# Editing an antibody Fv against ERp27

The target is the thioredoxin domain of human endoplasmic reticulum resident protein 27 (ERp27).

Target sequence: EPTWLTDVPAAMEFIAATEVAVIGFFQDLEIPAVPILHSMVQKFPGVSFGISTDSEVLTHYNITGNTICLFRLVDNEQLNLEDEDIESIDATKLSRFIEINSLHMVTEYNPVTV

Starting Fv, numbered sequentially along each chain: VH: QVQLQESGPGLVKPSETLSLTCTVSGFSDDTYFWHWVRQAPGKGLEWLGVIYSNDNTIYNTPFTSRLTISVDTSKNQFSLKLSSVTAADTAVYYCARFRSSSNYHWGQGTLVTVSS VL: EIVLTQSPDFQSVTPKEKVTITCRASQSVSNRLHWYQQKPDQSPKLLIKHANQLESGIPSRFSGSGSGTDFTLTINSLEAEDAATYYCQQDTLYPMTFGQGTKLEIK

This is the structural model for those sequences.
């Protein structure tokens, strides 16, 4: 199950504790993206999955709608799937987002490897 | 106005499968999610699970191996199957819709007794 | 899972009195705490949504307050028809959970 992130210190600690964190920032639990996020937990055991519906948490991360964010520790990058992408999201799209953005890009790869 | 009504057998033998149907009327929204909640006699309310319009489900952890929630959109029905029941599964079972933008809707409930 | 603990479990009250029921969450639920009334042999009836939003058709003597972990349902000037069991419920994360209930009886 995803970890509930109830306040900003909890969210910051969660992100800092892992190489890759994927967090659903949702206005509520009613949208179909919720069970899709849940299904990813078992597919990516090395990724920490969180969820928040708390308005102060969403405001801190500049979230105004429904968003899934990926946080990478190695370069402190935040990558977002936003509103329209969330409305059309499915398990294949979310899996690909996580796979592509979980890679550590320390040096350039030959184009054939990217 | 959305209305929900549970139906199914009121008596189920231990080790068998409890099977219930919820019939939905007054609903025309293209986005939906349907919940099952139960209440053992004289006890509190226990959430069982939810099914979304994309057919994805989330089940309460104790029930993940025994619970199946499904939908038949052609009949405006969704169903619950709970396998390997025991006396602990005796309860009133409710179907429900919890939508923030509208009233929360509960069925009338149906008592299922697990007894030999 | 978020545990909701209500207080009191039971209260015998006189009509016209003010009644206060509390709900404490084991972790923050922000404002996503809802209150239900349930009478014998009936399904739960939503009274208050999102801590303090009174549902349409519910008498104004009912009100709710709180956020985070501590919530209160208040009935100002109790009426005989308010004898029931009251539940709080949260939906910030699955599983959805309910308080154990508070039974109100009329003296």
């Amino acid at each position: 199950e995803p970890t509930w992130l109830t306040d900003v210190p909890a969210a910051m600690e969660f992100i800092a504790a892992t190489e890759v964190a994927v967090i659903g920032f949702f206005q509520d639990l009613e949208i179909p993206a919720v069970p899709i996020l849940h299904s990813m937990v078992q597919k990516f055991p090395g990724v920490s999955f969180g969820i928040s519906t708390d308005s102060e948490v969403l405001t801190h991360y500049n979230i105004t709608g429904n968003t899934i964010c990926l946080f990478r520790l190695v370069d402190n990058e935040q990558l977002n799937l936003e509103d329209e992408d969330i409305e059309s999201i499915d398990a294949t799209k979310l899996s690909r987002f996580i796979e592509i953005n979980s890679l550590h890009m320390v040096t350039e790869y030959n184009p054939v490897t990217v | 106005q959305v209305q929900l009504q549970e139906s199914g057998p009121g008596l189920v033998k231990p080790s068998e499968t409890l099977s219930l149907t919820c019939t939905v009327s007054g609903f025309s929204d293209d986005t939906y999610f349907w919940h099952w909640v139960r209440q053992a006699p004289g006890k509190g309310l226990e959430w069982l699970g939810v099914i979304y319009s994309n057919d994805n489900t989330i089940y309460n952890t104790p029930f993940t191996s025994r619970l199946t929630i499904s939908v038949d959109t052609s009949k405006n029905q969704f169903s619950l199957k709970l396998s390997s029941v025991t006396a602990a599964d005796t309860a009133v079972y409710y179907c429900a819709r919890f939508r923030s933008s509208s009233n929360y809707h509960w069925g009338q409930g149906t008592l299922v007794t697990v007894s030999s | 899972e978020i545990v909701l603990t209500q207080s009191p479990d039971f209260q015998s009250v006189t009509p016209k009195e003010k009644v206060t029921i509390t709900c404490r969450a084991s972790q923050s639920v922000s404002n996503r705490l809802h209150w239900y009334q349930q009478k014998p042999d009936q399904s739960p009836k939503l009274l208050i949504k999102h801590a303090n939003q009174l549902e349409s058709g519910i008498p104004s003597r009912f009100s709710g307050s709180g956020s985070g972990t501590d919530f209160t349902l208040t009935i100002n000037s109790l009426e005989a028809e308010d004898a029931a069991t009251y539940y709080c419920q949260q939906d910030t994360l699955y599983p959805m959970t309910f308080g154990q209930g508070t039974k109100l009886e009329i003296k």

All structures and changes in binding described here are computed predictions, not measurements.

## VL S28F + VL R32N

What is the verdict on VL S28F + VL R32N? Strongly detrimental to predicted binding. In the starting design, VL S28 grazes target W4 and T6, while VL R32 rests against target D28. The candidate cannot be placed reliably, so its contacts are unknown. Losing a positive charge beside the aspartate could hurt, as could the bulky new phenylalanine.

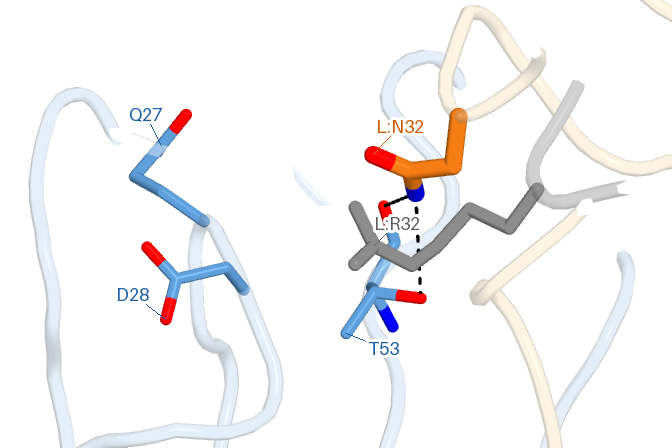
VL R32N near target Q27, D28 and T53, with the old side chain gray, the new one orange and target residues blue. Here and below, any dashes link polar atoms that lie close in one sampled model; the description keeps to bonds found in a majority of the models.

## VH F33D + VH Y52I

Evaluate VH F33D + VH Y52I: better binder, worse binder, or equivalent? A far worse binder, as modelled. VH F33 lies against target E30, and VH Y52 hydrogen-bonds to the target L29 backbone while covering E30, I31, P32 and P35. No dependable pose emerges after the edits, which remove both rings and may set an acid against the target's glutamate.

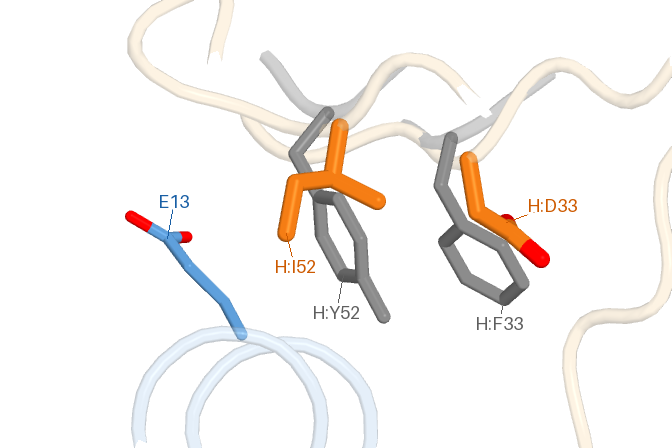
VH Y52I + VH F33D with target E13, the old binder laid onto the new pose.

## VH Y52F + VH S100G

Is complex formation favoured or disfavoured by VH Y52F + VH S100G? Heavily disfavoured in the prediction. Phenylalanine lacks the hydroxyl that VH Y52 offers the target L29 backbone, and glycine removes the VH S100 side chain that bonds to target E30. Either loss might matter, but the new pose is too uncertain to tell.

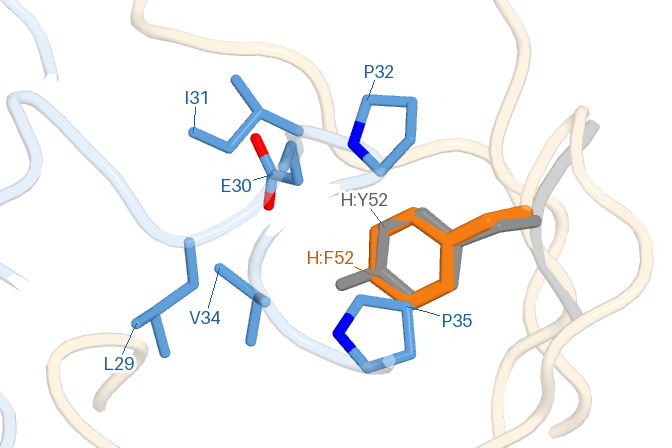
VH Y52F with target L29, E30, I31, P32, V34 and P35.

## VH Y52L + VL S30Y

Does VH Y52L + VL S30Y make a better binder? No, a much worse one is predicted. Leucine has neither the flat face nor the hydroxyl of VH Y52. VL S30 only brushes target D54 and S55, where tyrosine may not fit. Without a trustworthy pose, both explanations are tentative.

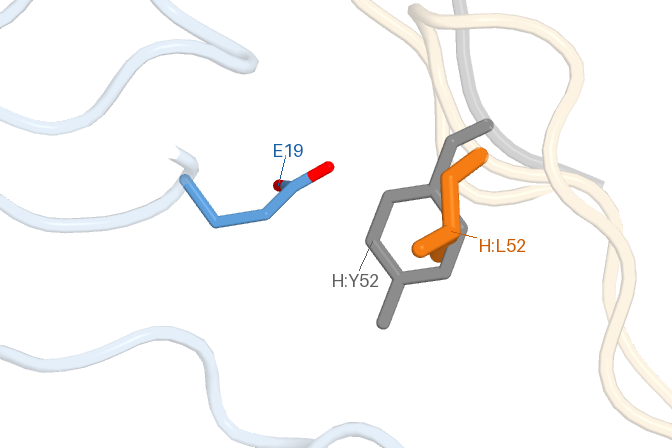
VH Y52L with target E19, the old binder laid onto the new pose.

## VH R99H + VL N31S

What is the verdict on VH R99H + VL N31S? Detrimental, by prediction. VH R99 hardly reaches target E30, whereas histidine lies against it and forms a hydrogen bond. VH Y52 gains packing with target L29, and VL position 31 has no steady contact either way. These added contacts do not explain the decline.

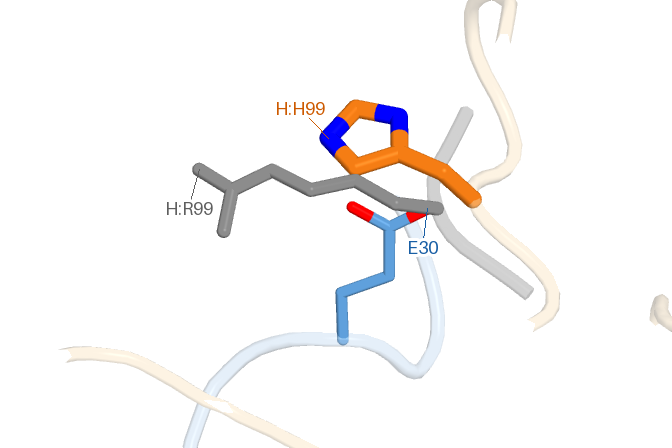
VH R99H with target E30.

## VH F98L + VL L93I

Is the binder better, worse or equivalent with VH F98L + VL L93I? Worse, as computed. VH position 98 still skims target E30, and VL position 93 still meets target W4. Elsewhere, hydrogen bonds form to target T6 and S55, but VH N54, VH I58 and VL Y94 lose contact with target P32, H38 and V34, respectively. Looser packing along that helix may outweigh the gains.

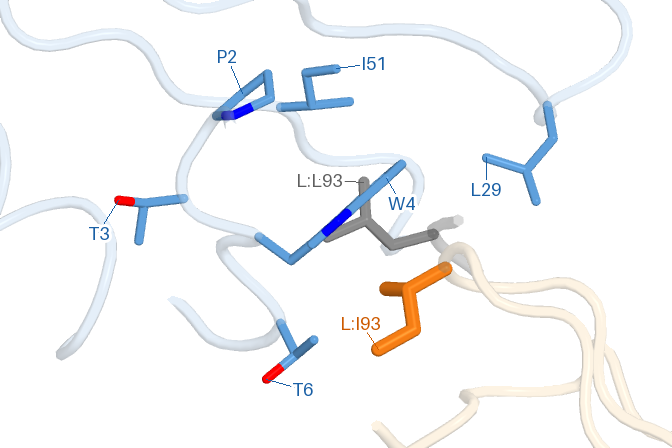
VL L93I with target residues including W4, T6, L29 and I51.

## VH F98K + VL S30R

Does VH F98K + VL S30R favour or disfavour complex formation? It is predicted to disfavour it greatly. VH F98 sits at the fringe of target E30, and VL S30 at the fringe of target D54 and S55. Positive charges near these acids look attractive, yet no reliable complex results. Perhaps the long, charged side chains cannot be accommodated.

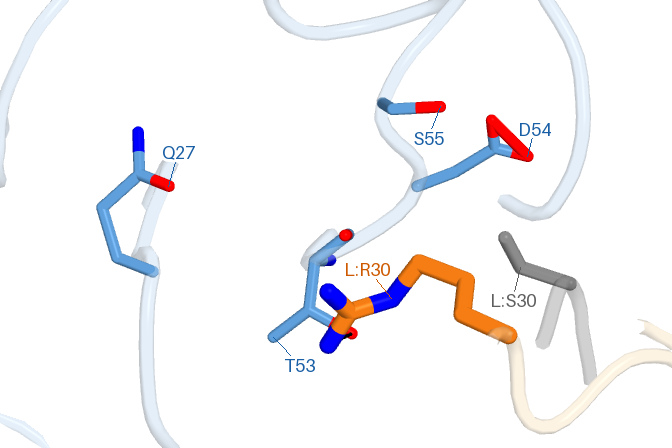
VL S30R with target Q27, T53, D54 and S55.

## VL L93Y + VL Y94V

Does VL L93Y + VL Y94V improve the binder? No, modelled binding is far worse. VL Y93 keeps the contact with target W4 and adds T6. VL V94 still meets target L29 and gains packing and a backbone hydrogen bond with W4, but no longer reaches V34. Losing the tyrosine's reach may be costly, though the pair cannot separate the causes. The starting Fv remains the best design so far.

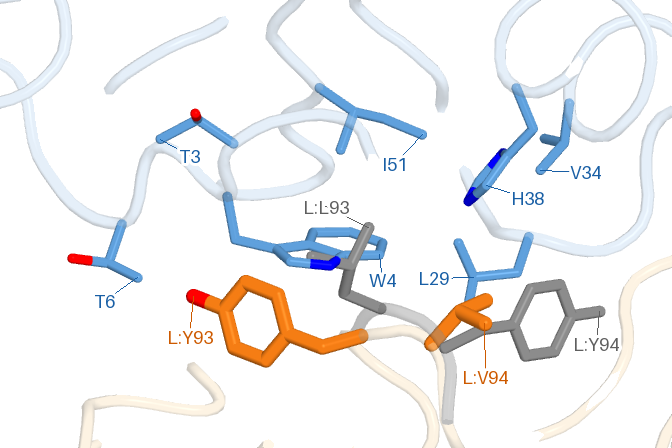
VL Y94V + VL L93Y with target residues including W4, T6, L29 and V34.

## VH N56F + VL L93Q

What is the verdict on VH N56F + VL L93Q? Beneficial to predicted binding. In CDR-H2, VH N56 touches only target P35, while phenylalanine spans V34, P35 and H38. A broad ring plausibly suits this largely nonpolar helical patch. VL Q93 stays against target W4, as leucine does.

The pose also shifts. VH F33 gains target I31 and P35, and VH H35 bonds to target E30, while VH Y52 gives up its bond to target L29 and its packing with E30 and I31. Both edits are carried forward, and neither can take sole credit.

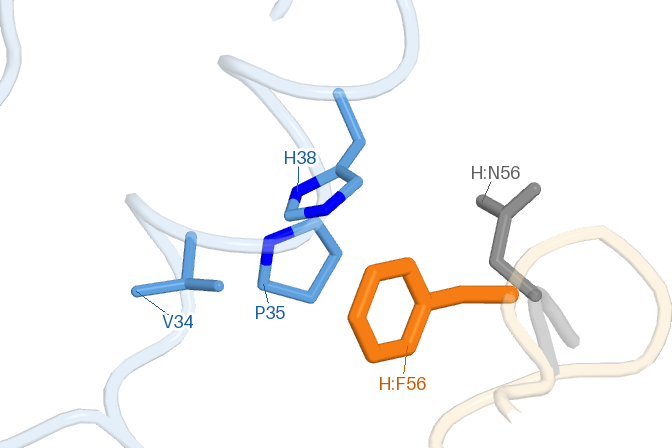
VH N56F with target V34, P35 and H38, the old binder laid onto the new pose.

## VH Y52F + VL Y94L

Evaluate VH Y52F + VL Y94L: better, worse, or equivalent? Far worse in the prediction than the best design so far. VL L94 retains the contacts with target W4 and L29, but cannot supply the hydrogen bond that VL Y94 now makes to target E30. VH F52 keeps target P35 and trades P32 for I31 and V34. As the pose moves, VH H35 also releases target E30, so leaving that carboxylate short of partners is a plausible cost.

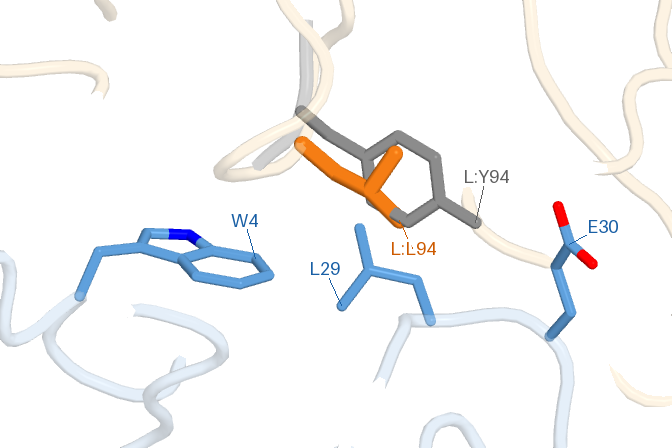
VL Y94L with target W4, L29 and E30.

## VH F56D + VL Q93L

Is complex formation favoured or disfavoured by VH F56D + VL Q93L? Strongly disfavoured, as computed. VH D56 holds target P35 but loses V34 and H38, while the restored VL L93 still meets target W4. The pose shifts, undoing the contacts recently gained by VH F33 and VH H35. A small, charged side chain probably covers the helix poorly, although its effect is not isolated.

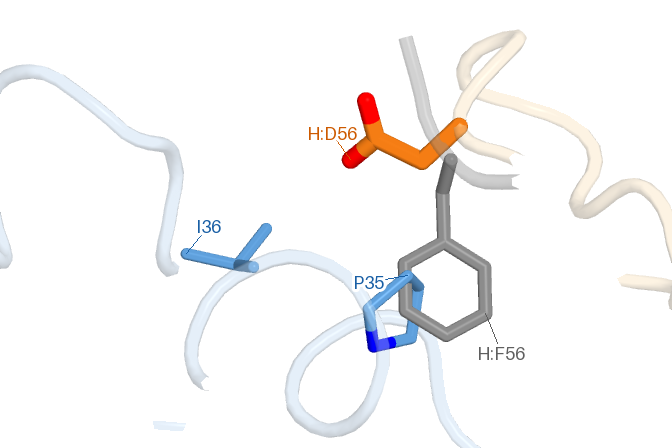
VH F56D with target P35 and I36, the old binder laid onto the new pose.

## VH R99S + VL T92S

Does VH R99S + VL T92S make a better binder? Yes, a slightly better one is predicted. VH position 99 has no steady target contact before or after, and VL position 92 keeps its backbone hydrogen bond to target T53. Nearby, VL S30 gains hydrogen bonds to target S55, perhaps because smaller side chains let the loops settle. Both edits are kept.

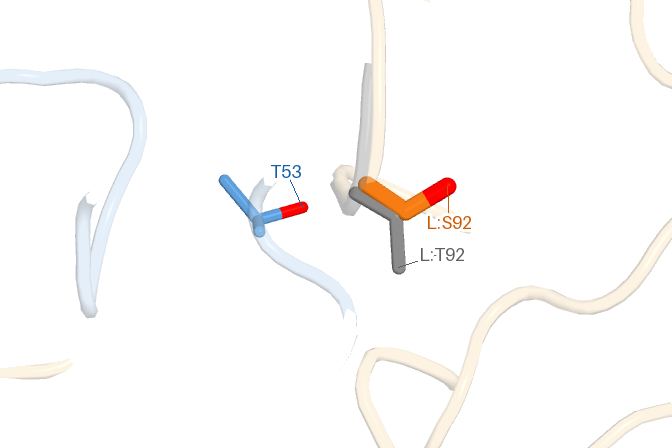
VL T92S with target T53.

## VH T31S + VL N52T

What is the verdict on VH T31S + VL N52T? Neutral, with predicted binding about the same. Neither position steadily engages the target in either form. VL Q27 gains a hydrogen bond to target T6, while VL S30 exchanges its bonds to target S55 for simple contact, changes that may roughly cancel. The edits are not kept.

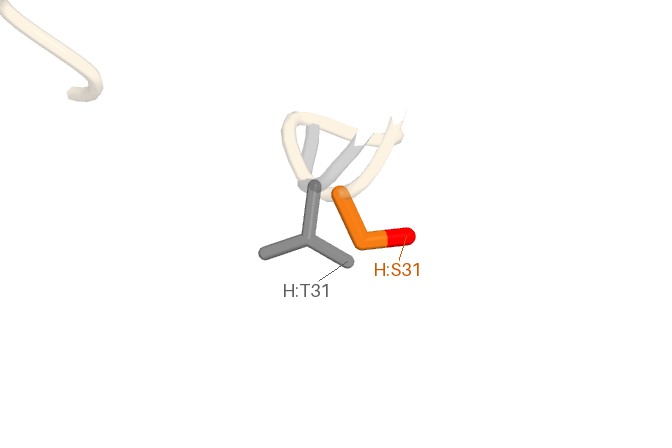
VH T31S, with no target residue close enough to be drawn.

## VH S53D + VL R32N

Evaluate VH S53D + VL R32N: better binder, worse binder, or equivalent? A worse binder is expected. In the best design so far, VL R32 forms a salt bridge with target D28 and bonds to the target Q27 backbone. The shorter, neutral asparagine bonds to the target T53 backbone instead, probably a poor exchange. VH position 53 makes no steady contact either way, but VH F33 and VH Y52 lose some packing, so the VH edit may contribute too. Both are dropped.

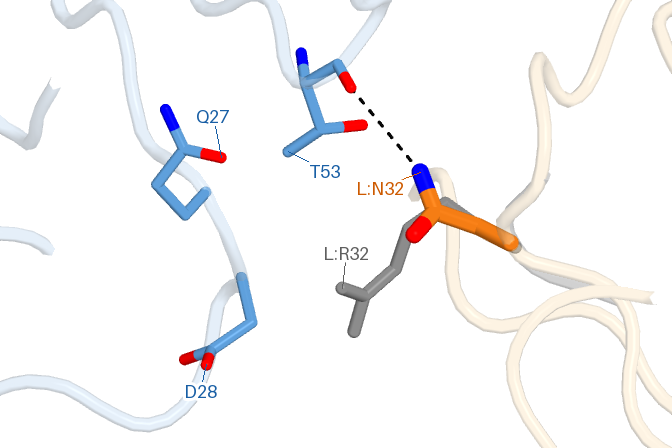
VL R32N with target Q27, D28 and T53.

## VH D30S + VL M96Y

Is complex formation favoured or disfavoured by VH D30S + VL M96Y? Favoured, in the prediction. In CDR-L3, VL M96 only grazes target E30, whereas tyrosine hydrogen-bonds to it, replacing the bond from VL Y94. The new hydroxyl may be better placed. VH position 30 has no steady contact before or after, though removing a negative charge could help against this acidic site. Both edits are kept.

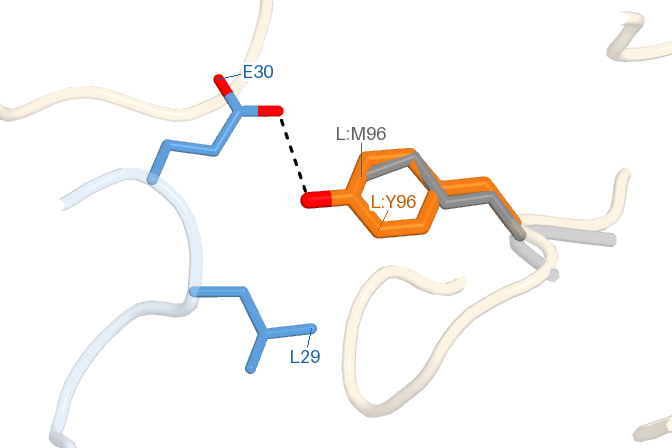
VL M96Y with target L29 and E30.

## The final design and what the target wants

The best design overall carries VH D30S + N56F + R99S and VL T92S + L93Q + M96Y. Its interface is confidently modelled, and it is predicted to bind far better than the starting Fv.

Final sequence: VH: QVQLQESGPGLVKPSETLSLTCTVSGFSDSTYFWHWVRQAPGKGLEWLGVIYSNDFTIYNTPFTSRLTISVDTSKNQFSLKLSSVTAADTAVYYCARFSSSSNYHWGQGTLVTVSS VL: EIVLTQSPDFQSVTPKEKVTITCRASQSVSNRLHWYQQKPDQSPKLLIKHANQLESGIPSRFSGSGSGTDFTLTINSLEAEDAATYYCQQDSQYPYTFGQGTKLEIK

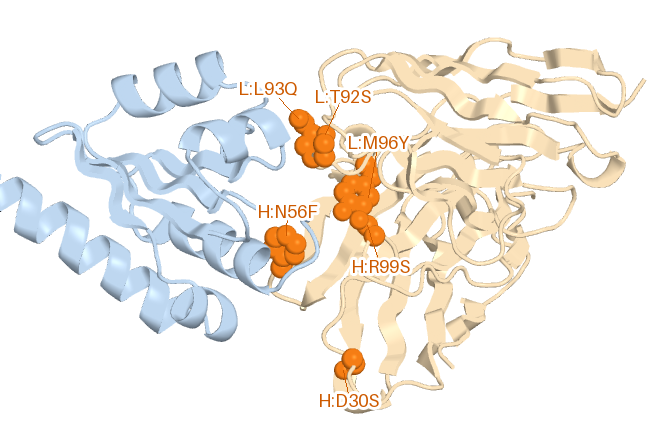
The whole final complex, target pale blue and binder pale orange, with side chains that differ from the start as orange spheres.

Because the edits come in pairs, preferences at single positions are inferences. The predictions favour aromatic cover over target I31, P32, P35 and H38, shared among VH F33, Y52 and F56. They also favour hydrogen-bond donors for target E30, here VH H35 and VL Y96, and a long positive side chain, VL R32, at target D28. That aspartate also lies near VL D91, a possible repulsion left untested.

On the target's loops, VL Q93 and the ring of VL Y94 lie against W4, with the ring also covering L29. Small polar residues suffice nearby: VL S30 bonds to target S55, and the VL S92 backbone to target T53.

The predictions disfavour every candidate that replaces VH Y52, VH F98, VL R32 or VL Y94, puts an acid at VH position 33, 53 or 56, or enlarges VL S30. They favour keeping rings over the target's nonpolar patch and well-placed polar partners at its acids, rather than simply adding contacts.